Nanobody variants against a ParA family protein

The surface this nanobody covers, on a ParA family protein from Alphaproteobacteria, is formed mainly by two parts of the chain. One is a proline-rich loop carrying a glutamate and a glutamine. The other is a stretch of helix and loop near the C-terminus, where charged and hydrophobic side chains mix.

Target sequence: MAKSSLGATRGRVTRPAPVRDGRTPRWLVISTAKGGSGKTTTARNLAVAAAHDGLRVLLVDTDAQQALARWAARRPEQAPPIACEAIALAEIETHWDRLEASNADLVIVDTPPGVESSPGQMQALLRKADLVLVPVQPSDDDIESASPWMALLARLEVPAHFLLNRVRRGSKSLDEAKLGLLETGGRVAPVEVRDLEDIRRSARAGIGVMELRGGNGTDDFRGVWAFTKAELGIHVR

Starting nanobody: QLQLVESGGGLVQAGGSMRLSCAASRNIADMFVGWHRQAPGKQRELVAKIGIGGTQYADSVKGRFTISRDNTKNTVYLQMNSLKVEDTAVYYCAAFDPYDLETYWGQGTQVTVSS

A model of the two together, with the target as the first chain:
Amino acid sequence: MAKSSLGATRGRVTRPAPVRDGRTPRWLVISTAKGGSGKTTTARNLAVAAAHDGLRVLLVDTDAQQALARWAARRPEQAPPIACEAIALAEIETHWDRLEASNADLVIVDTPPGVESSPGQMQALLRKADLVLVPVQPSDDDIESASPWMALLARLEVPAHFLLNRVRRGSKSLDEAKLGLLETGGRVAPVEVRDLEDIRRSARAGIGVMELRGGNGTDDFRGVWAFTKAELGIHVR
Amino acid sequence: QLQLVESGGGLVQAGGSMRLSCAASRNIADMFVGWHRQAPGKQRELVAKIGIGGTQYADSVKGRFTISRDNTKNTVYLQMNSLKVEDTAVYYCAAFDPYDLETYWGQGTQVTVSS
Repeated sequence: MAKSSLGATRGRVTRPAPVRDGRTPRWLVISTAKGGSGKTTTARNLAVAAAHDGLRVLLVDTDAQQALARWAARRPEQAPPIACEAIALAEIETHWDRLEASNADLVIVDTPPGVESSPGQMQALLRKADLVLVPVQPSDDDIESASPWMALLARLEVPAHFLLNRVRRGSKSLDEAKLGLLETGGRVAPVEVRDLEDIRRSARAGIGVMELRGGNGTDDFRGVWAFTKAELGIHVR
Repeated sequence: QLQLVESGGGLVQAGGSMRLSCAASRNIADMFVGWHRQAPGKQRELVAKIGIGGTQYADSVKGRFTISRDNTKNTVYLQMNSLKVEDTAVYYCAAFDPYDLETYWGQGTQVTVSS
């Protein structure tokens, strides 16, 4: 059946339903080879965007520092709810069935950087993903570390894209980074995230940047979400 | 620095309707605003909220209550229809300002639903 823009209300003014074909939730994994590349920033802002689209979002924080879980705990009661669970990566597989049976439309997993102490569990998680986003800064160090990570994702046959983060638009360094990432054979999302103070301010408030009125960076994350939604096959207005 | 004043409460018969108002002393268009209630002997609970991204409701009031705002008057409303005795409570307006990280509360307005 073709997807409809009709929602739950009567009178033909409706909200499009999320994808609910009896399948388990869609899985989005945010992963990096290097810490500080924007994993948690990406995870929380995409969760906010998805929640505003009417999706039931479950955040899973597998990073030992629990930055995502702390952000979720700061979220004001008056904002749309976003569920978050802290689950050590080493224990993620013991939670598979429960997470699959959750009432979520979208599970977003924030990972530790790299494959350090839990390589088998990281691989299992990456195989679970319907999409992997790999935030990367336009620095030589970040680009150099990204190639082996994308090669791993390609070997696992997981759909994956680099997401350029903390960029300055129109710069030669951004253009060079895009070329360098494409030369790895990896795919680069056609959207970027700038290095903006409102993104940092929103983190302290337990909100996403699009939840600041006039927040600089709102359009950046609307673009990332539109791309992500399309790649996940999610159809909401 | 932000004052919230609720009004519109009172006594109403079960099945009836009532509209609460929350008047703010300054612009609240960029804030997350919620209506909370506290029945005698119970914990305060959120019943409706409005902010960037729209509105949401507690399951116990969904379909009966509607939150709305008028930014030209710095006022948030709660329209309550099909009222039940269990809706009896003190209703509080709360606004979270994401710029100063503070939550501001009104003093509350009593709603009493008689059978």

Numbering is sequential along each chain and follows no antibody scheme. The target's proline-rich loop spans Pro76 to Pro81, and the second stretch runs from Arg201 to Arg213. Every structure here is modelled, and every effect on binding comes from calculation rather than experiment. Each round mutates the best design so far, called the reference, and is judged against it.

Round 1. What happens on changing the binder's Ile52 to Leu, in CDR2? Predicted affinity decreases sharply, and the starting design remains the reference. Ile52 rests against target Glu211 and Arg213, whereas the leucine variant cannot be placed reliably on the target. The two side chains are the same size, so the position of the branch may be what matters.

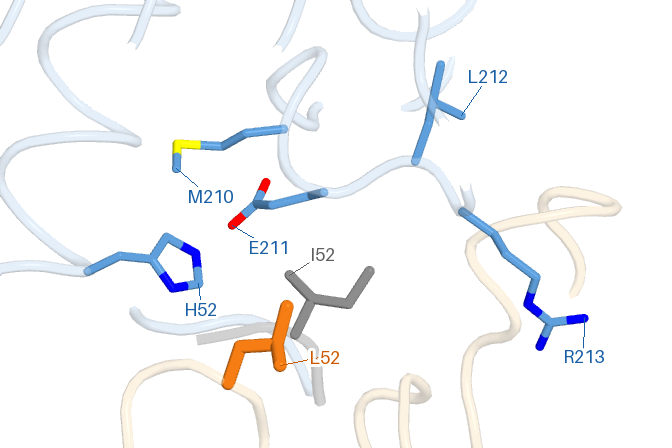
Ile52 to Leu, with the old side chain in gray, the new one in orange and target residues, including Glu211 and Arg213, in blue. Only one of the repeated predictions is pictured each time, with dashes for its possible hydrogen bonds; only those that persist from model to model count as bonds in the text.

Round 2. How does the binder respond to Met31 to Asp in CDR1 together with Phe96 to Tyr in CDR3? The predicted effect is positive, and both mutations enter the reference. Tyr96 keeps the contact with target Pro76 and hydrogen bonds to the backbone of Ala205, although binder Tyr99 loses its bond to the backbone of target Arg213. Residue 31 has no consistent target partner in either form. The new bond may help, but neither mutation can be credited separately.

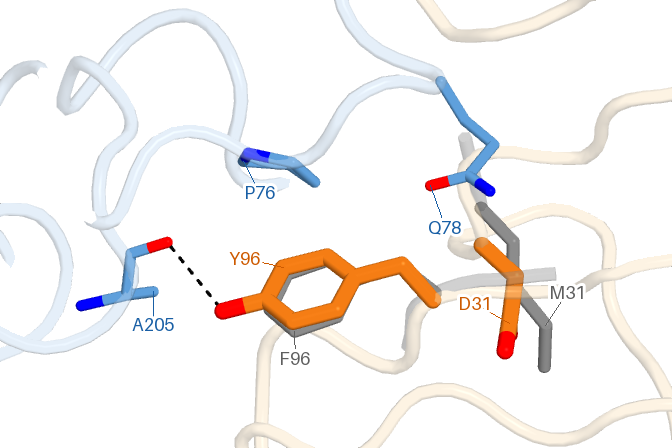
Phe96 to Tyr and Met31 to Asp, with target Pro76, Gln78 and Ala205.

Round 3. What follows from mutating the binder's Gly51 to Trp, in CDR2? Predicted affinity increases, so Trp51 is carried forward. Glycine makes no lasting contact, while the indole lies against target Pro80. Aromatic faces pair well with proline rings, which probably accounts for the gain.

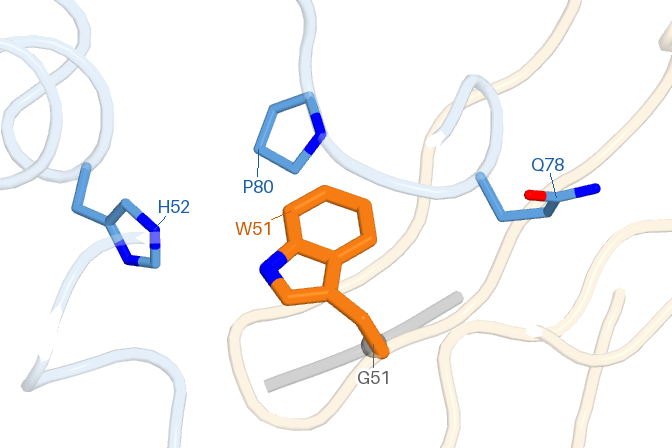
Gly51 to Trp, with target His52, Gln78 and Pro80.

Round 4. What is the effect of Ala29 to Leu in the binder's CDR1? The predicted effect is negative, and Ala29 stays. Alanine only grazes target Arg213, and leucine meets it more fully. That added contact does not explain the loss.

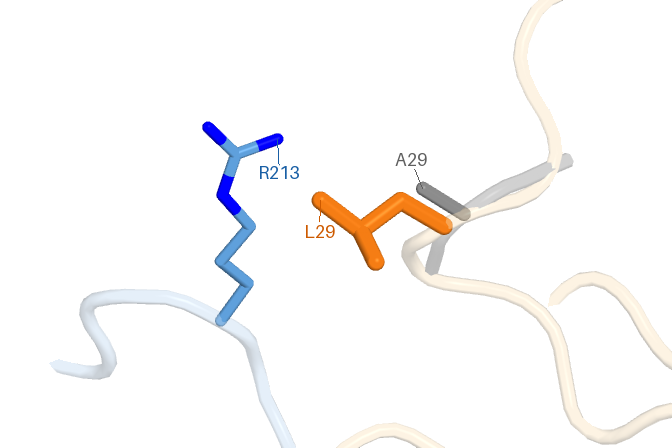
Ala29 to Leu, with target Arg213.

Round 5. How does Tyr96 to Thr fare in the binder's CDR3? It brings a large decrease in predicted affinity and is dropped. Threonine still touches target Pro76, but hydrogen bonds to Gln78 instead of the Ala205 backbone. Elsewhere, contacts rearrange along the proline-rich loop, while binder Phe32 parts from target Ile207 and binder Ile52 from target Arg213. A short side chain may be unable to span the two halves of the site as a ring does.

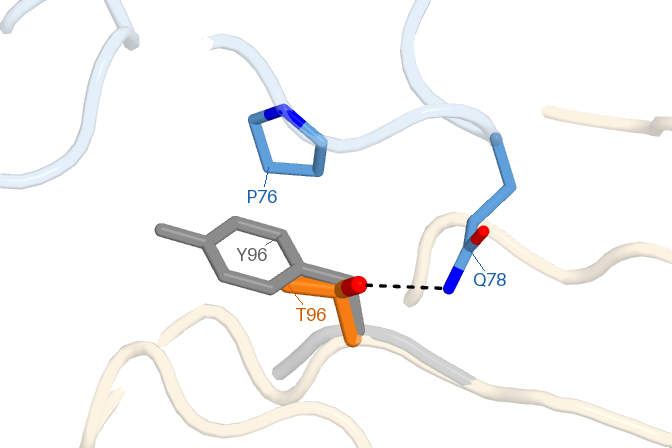
Tyr96 to Thr, with target Pro76 and Gln78 and the old binder laid onto the new pose.

Round 6. What does Asp30 to Trp do in the binder's CDR1? The predicted effect is strongly negative, leaving the reference unchanged. Asp30 forms a salt bridge with target Arg213, whereas tryptophan finds no stable partner. The binder shifts, loses its contact with target Ile207 and brings its own Arg26 near target Arg213. Trading an attraction for a repulsion is a likely part of the cost.

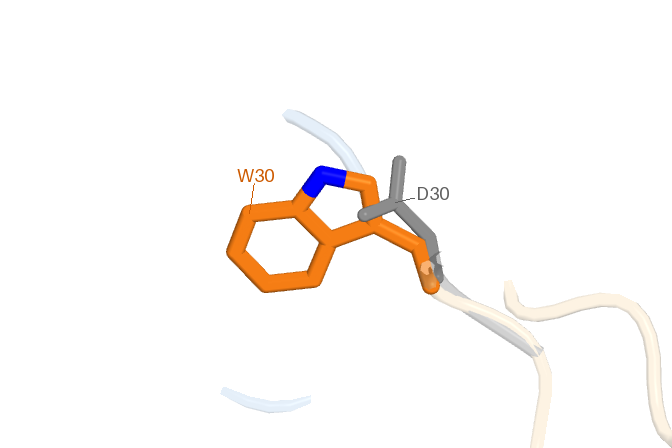
Asp30 to Trp, with the old binder laid onto the new pose.

Round 7. What if the binder takes both Phe32 to Asn in CDR1 and Trp51 to Ile in CDR2? Predicted affinity decreases steeply, and neither is kept. In the reference, Phe32 sits among target Gln78, Ala79, Ile207 and Glu211, and Trp51 covers target Pro80. The variant has no dependable bound model. Losing two aromatic surfaces plausibly removes too much packing, though their shares cannot be separated.

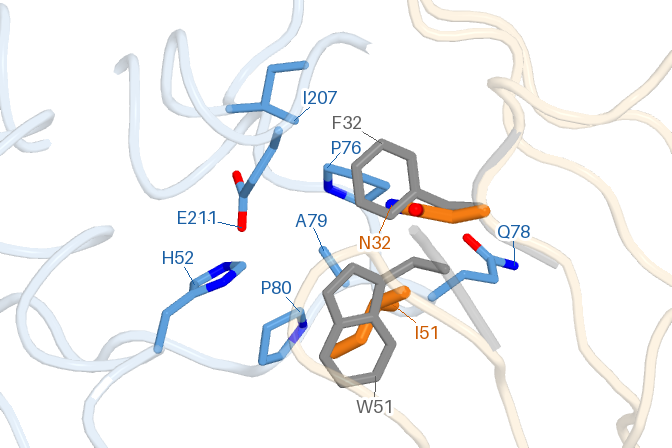
Phe32 to Asn and Trp51 to Ile, laid onto the earlier pose, with target residues including Gln78, Pro80, Ile207 and Glu211.

Round 8. What comes of pairing Gly53 to Ala in the binder's CDR2 with Tyr96 to Phe in CDR3? Predicted affinity increases, making this the reference. Residue 53 only brushes target His52 before and after. Phe96 gives up the bond to target Ala205 and lies against Pro76 and Ile207. As the pose shifts, binder Phe32 leaves target Ile207 and gains His52 and Pro80, binder Trp51 reaches target Pro81, and binder Asp30 and Ile52 stop leaning on target Arg213. Neither mutation is isolated, but the tyrosine hydroxyl appears dispensable here.

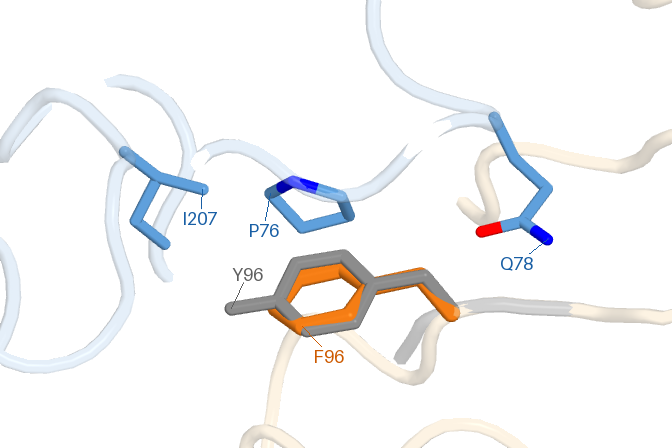
Tyr96 to Phe, with target Pro76, Gln78 and Ile207.

Round 9. How do Phe32 to Leu in the binder's CDR1 and Ala94 to His in CDR3 act together? Their predicted effect is strongly negative, so the reference stands. Phe32 nestles among target His52, Gln78, Ala79, Pro80 and Glu211, and Ala94 also meets target Gln78. No trustworthy pose emerges for the variant. Leucine may underfill its space, histidine may crowd the glutamine, or both.

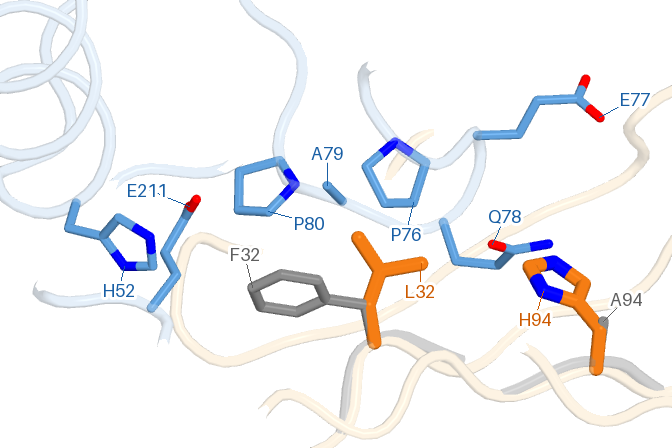
Phe32 to Leu and Ala94 to His, laid onto the earlier pose, with target His52, Pro76 through Pro80, and Glu211.

Round 10. What about the binder's Phe32 to Gly on its own? Predicted affinity decreases greatly, and Phe32 is retained. Of the ring's broad contacts, only a faint touch on target Gln78 remains. The binder moves, its Trp51 slides from target Pro81 toward Gln78 and Ala79, and its framework His36 loses a hydrogen bond to Gln78. This suggests that the ring both supplies packing and holds its neighbours in register.

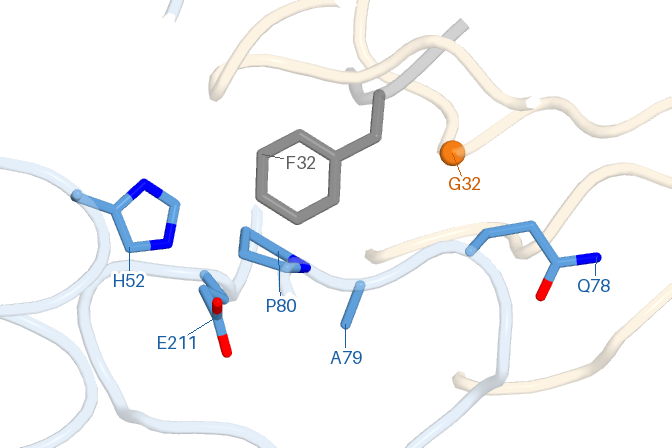
Phe32 to Gly, with target His52, Gln78, Ala79, Pro80 and Glu211.

Round 11. What results from Lys49 to Leu with Gln56 to Met, both in the binder's CDR2? The predicted effect is large and negative, and the pair is set aside. Lys49 hydrogen bonds to the backbone of target Glu77 and Ala79, while leucine merely touches Gln78. Met56 keeps the contact with target Pro81 and adds Gly11, and in the shifted pose binder Arg44 forms a salt bridge with target Glu77. The lost backbone bonds probably outweigh these additions, although methionine could share the blame.

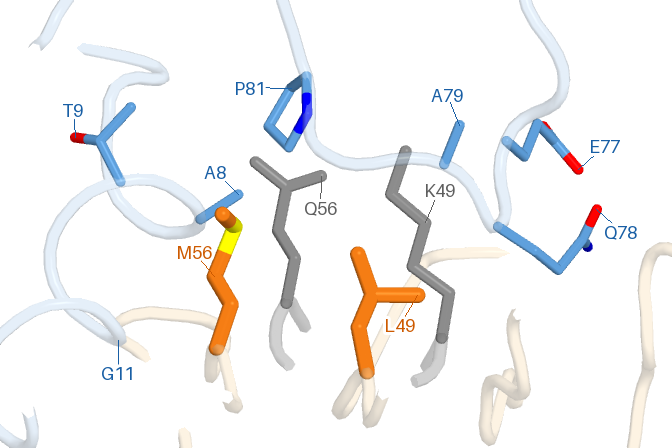
Lys49 to Leu and Gln56 to Met, with target residues including Gly11, Glu77, Gln78, Ala79 and Pro81.

Round 12. Where does Leu101 to Asp, in CDR3, leave the binder? Predicted affinity decreases sharply, so leucine stays. Leu101 lies against target Arg201, Ala205 and Leu212, but the aspartate variant settles into no convincing pose. Despite the arginine, this patch seems to call for nonpolar contact, and burying a carboxylate there would be costly.

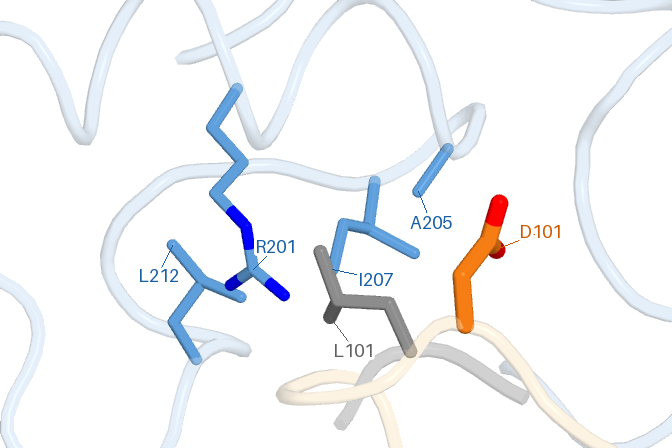
Leu101 to Asp, with target Arg201, Ala205, Ile207 and Leu212.

Round 13. What is the consequence of Tyr99 to Phe in the binder's CDR3? Predicted affinity is essentially unchanged, and the reference keeps tyrosine. Either ring rests on target Arg213, so the hydroxyl appears to contribute little.

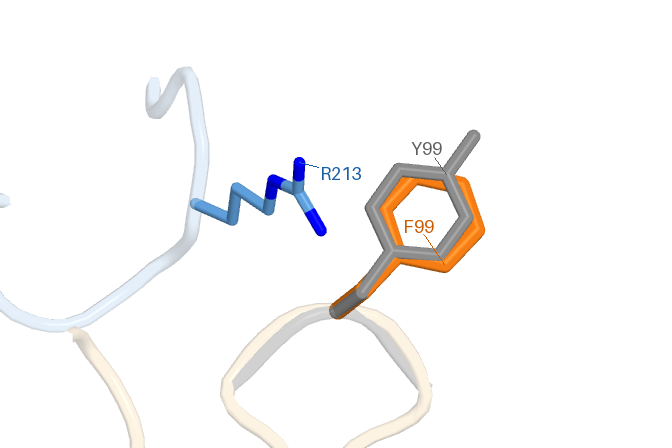
Tyr99 to Phe, with target Arg213.

Round 14. How does the binder fare with Phe96 to Leu and Pro98 to Leu, both in CDR3? The pair has a strongly negative predicted effect and is not adopted. Leu96 keeps the contact with target Pro76 but misses Ile207, while residue 98 retains its main-chain hydrogen bond to the backbone of target Arg213. The missing aromatic ring or the loss of proline's rigidity could be responsible, and this round alone cannot say which.

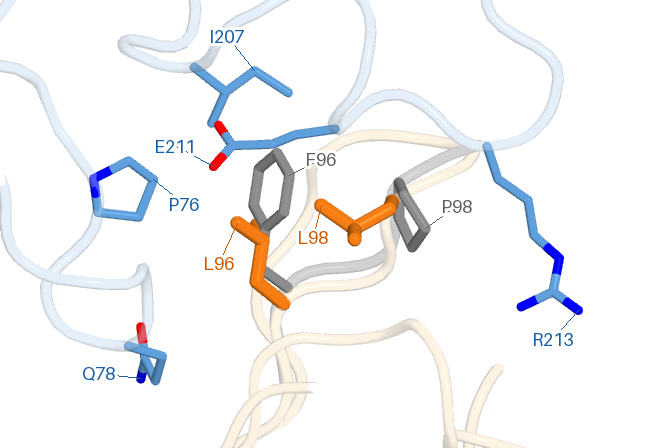
Phe96 to Leu and Pro98 to Leu, with target Pro76, Gln78, Ile207, Glu211 and Arg213.

Round 15. What does the binder's Pro98 to Leu do by itself? Predicted affinity increases, and Leu98 joins the reference. It preserves the backbone bond to target Arg213 and adds packing against Glu211. This points to Leu96 as the liability in the previous round. Binder Phe96 also loses touch with target Ile207 here, so the ring itself probably matters more than that contact.

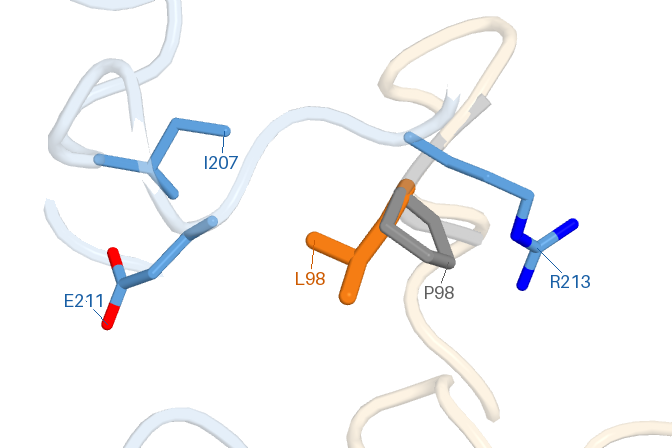
Pro98 to Leu, with target Ile207, Glu211 and Arg213.

The best design overall carries Met31 to Asp, Gly51 to Trp, Gly53 to Ala and Pro98 to Leu, with position 96 back at phenylalanine. Its predicted affinity is far above that of the start, and its interface is modelled with confidence.

Final sequence: QLQLVESGGGLVQAGGSMRLSCAASRNIADDFVGWHRQAPGKQRELVAKIWIAGTQYADSVKGRFTISRDNTKNTVYLQMNSLKVEDTAVYYCAAFDLYDLETYWGQGTQVTVSS

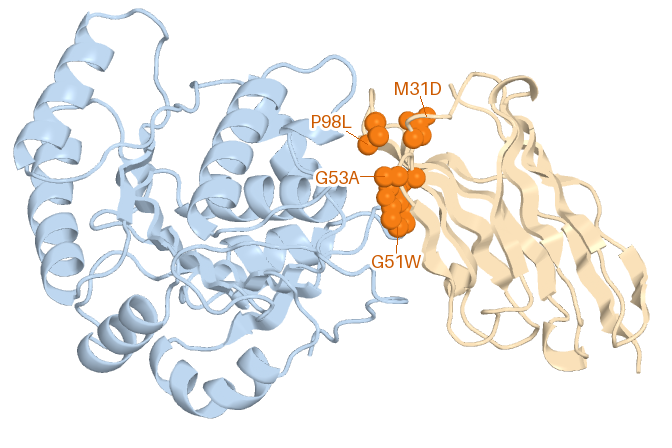
The whole final complex, with the target in pale blue, the binder in pale orange and side chains that differ from the start as orange spheres.

Along the target's proline-rich loop, the predictions favor aromatic binder side chains: Phe32 bridging the loop and Glu211, Trp51 over Pro80 and Pro81, and a ring at position 96 against Pro76. They also favor keeping the binder's polar partners for this loop, Lys49 for its backbone and His36 for Gln78, along with a small Ala94, although none of these is varied alone.

On the other half of the site, they favor binder Leu98 against target Glu211 and a hydrophobic Leu101 against target Arg201, Ala205 and Leu212. An acidic CDR1 residue appears to suit target Arg213, a role filled by Asp30 earlier and Asp31 in the final model. Binder position 99 accepts either tyrosine or phenylalanine. The binder changes to avoid, by these predictions, are smaller nonaromatic residues at 32 or 96, leucine at 29 or 52, tryptophan at 30 and a negative charge at 101.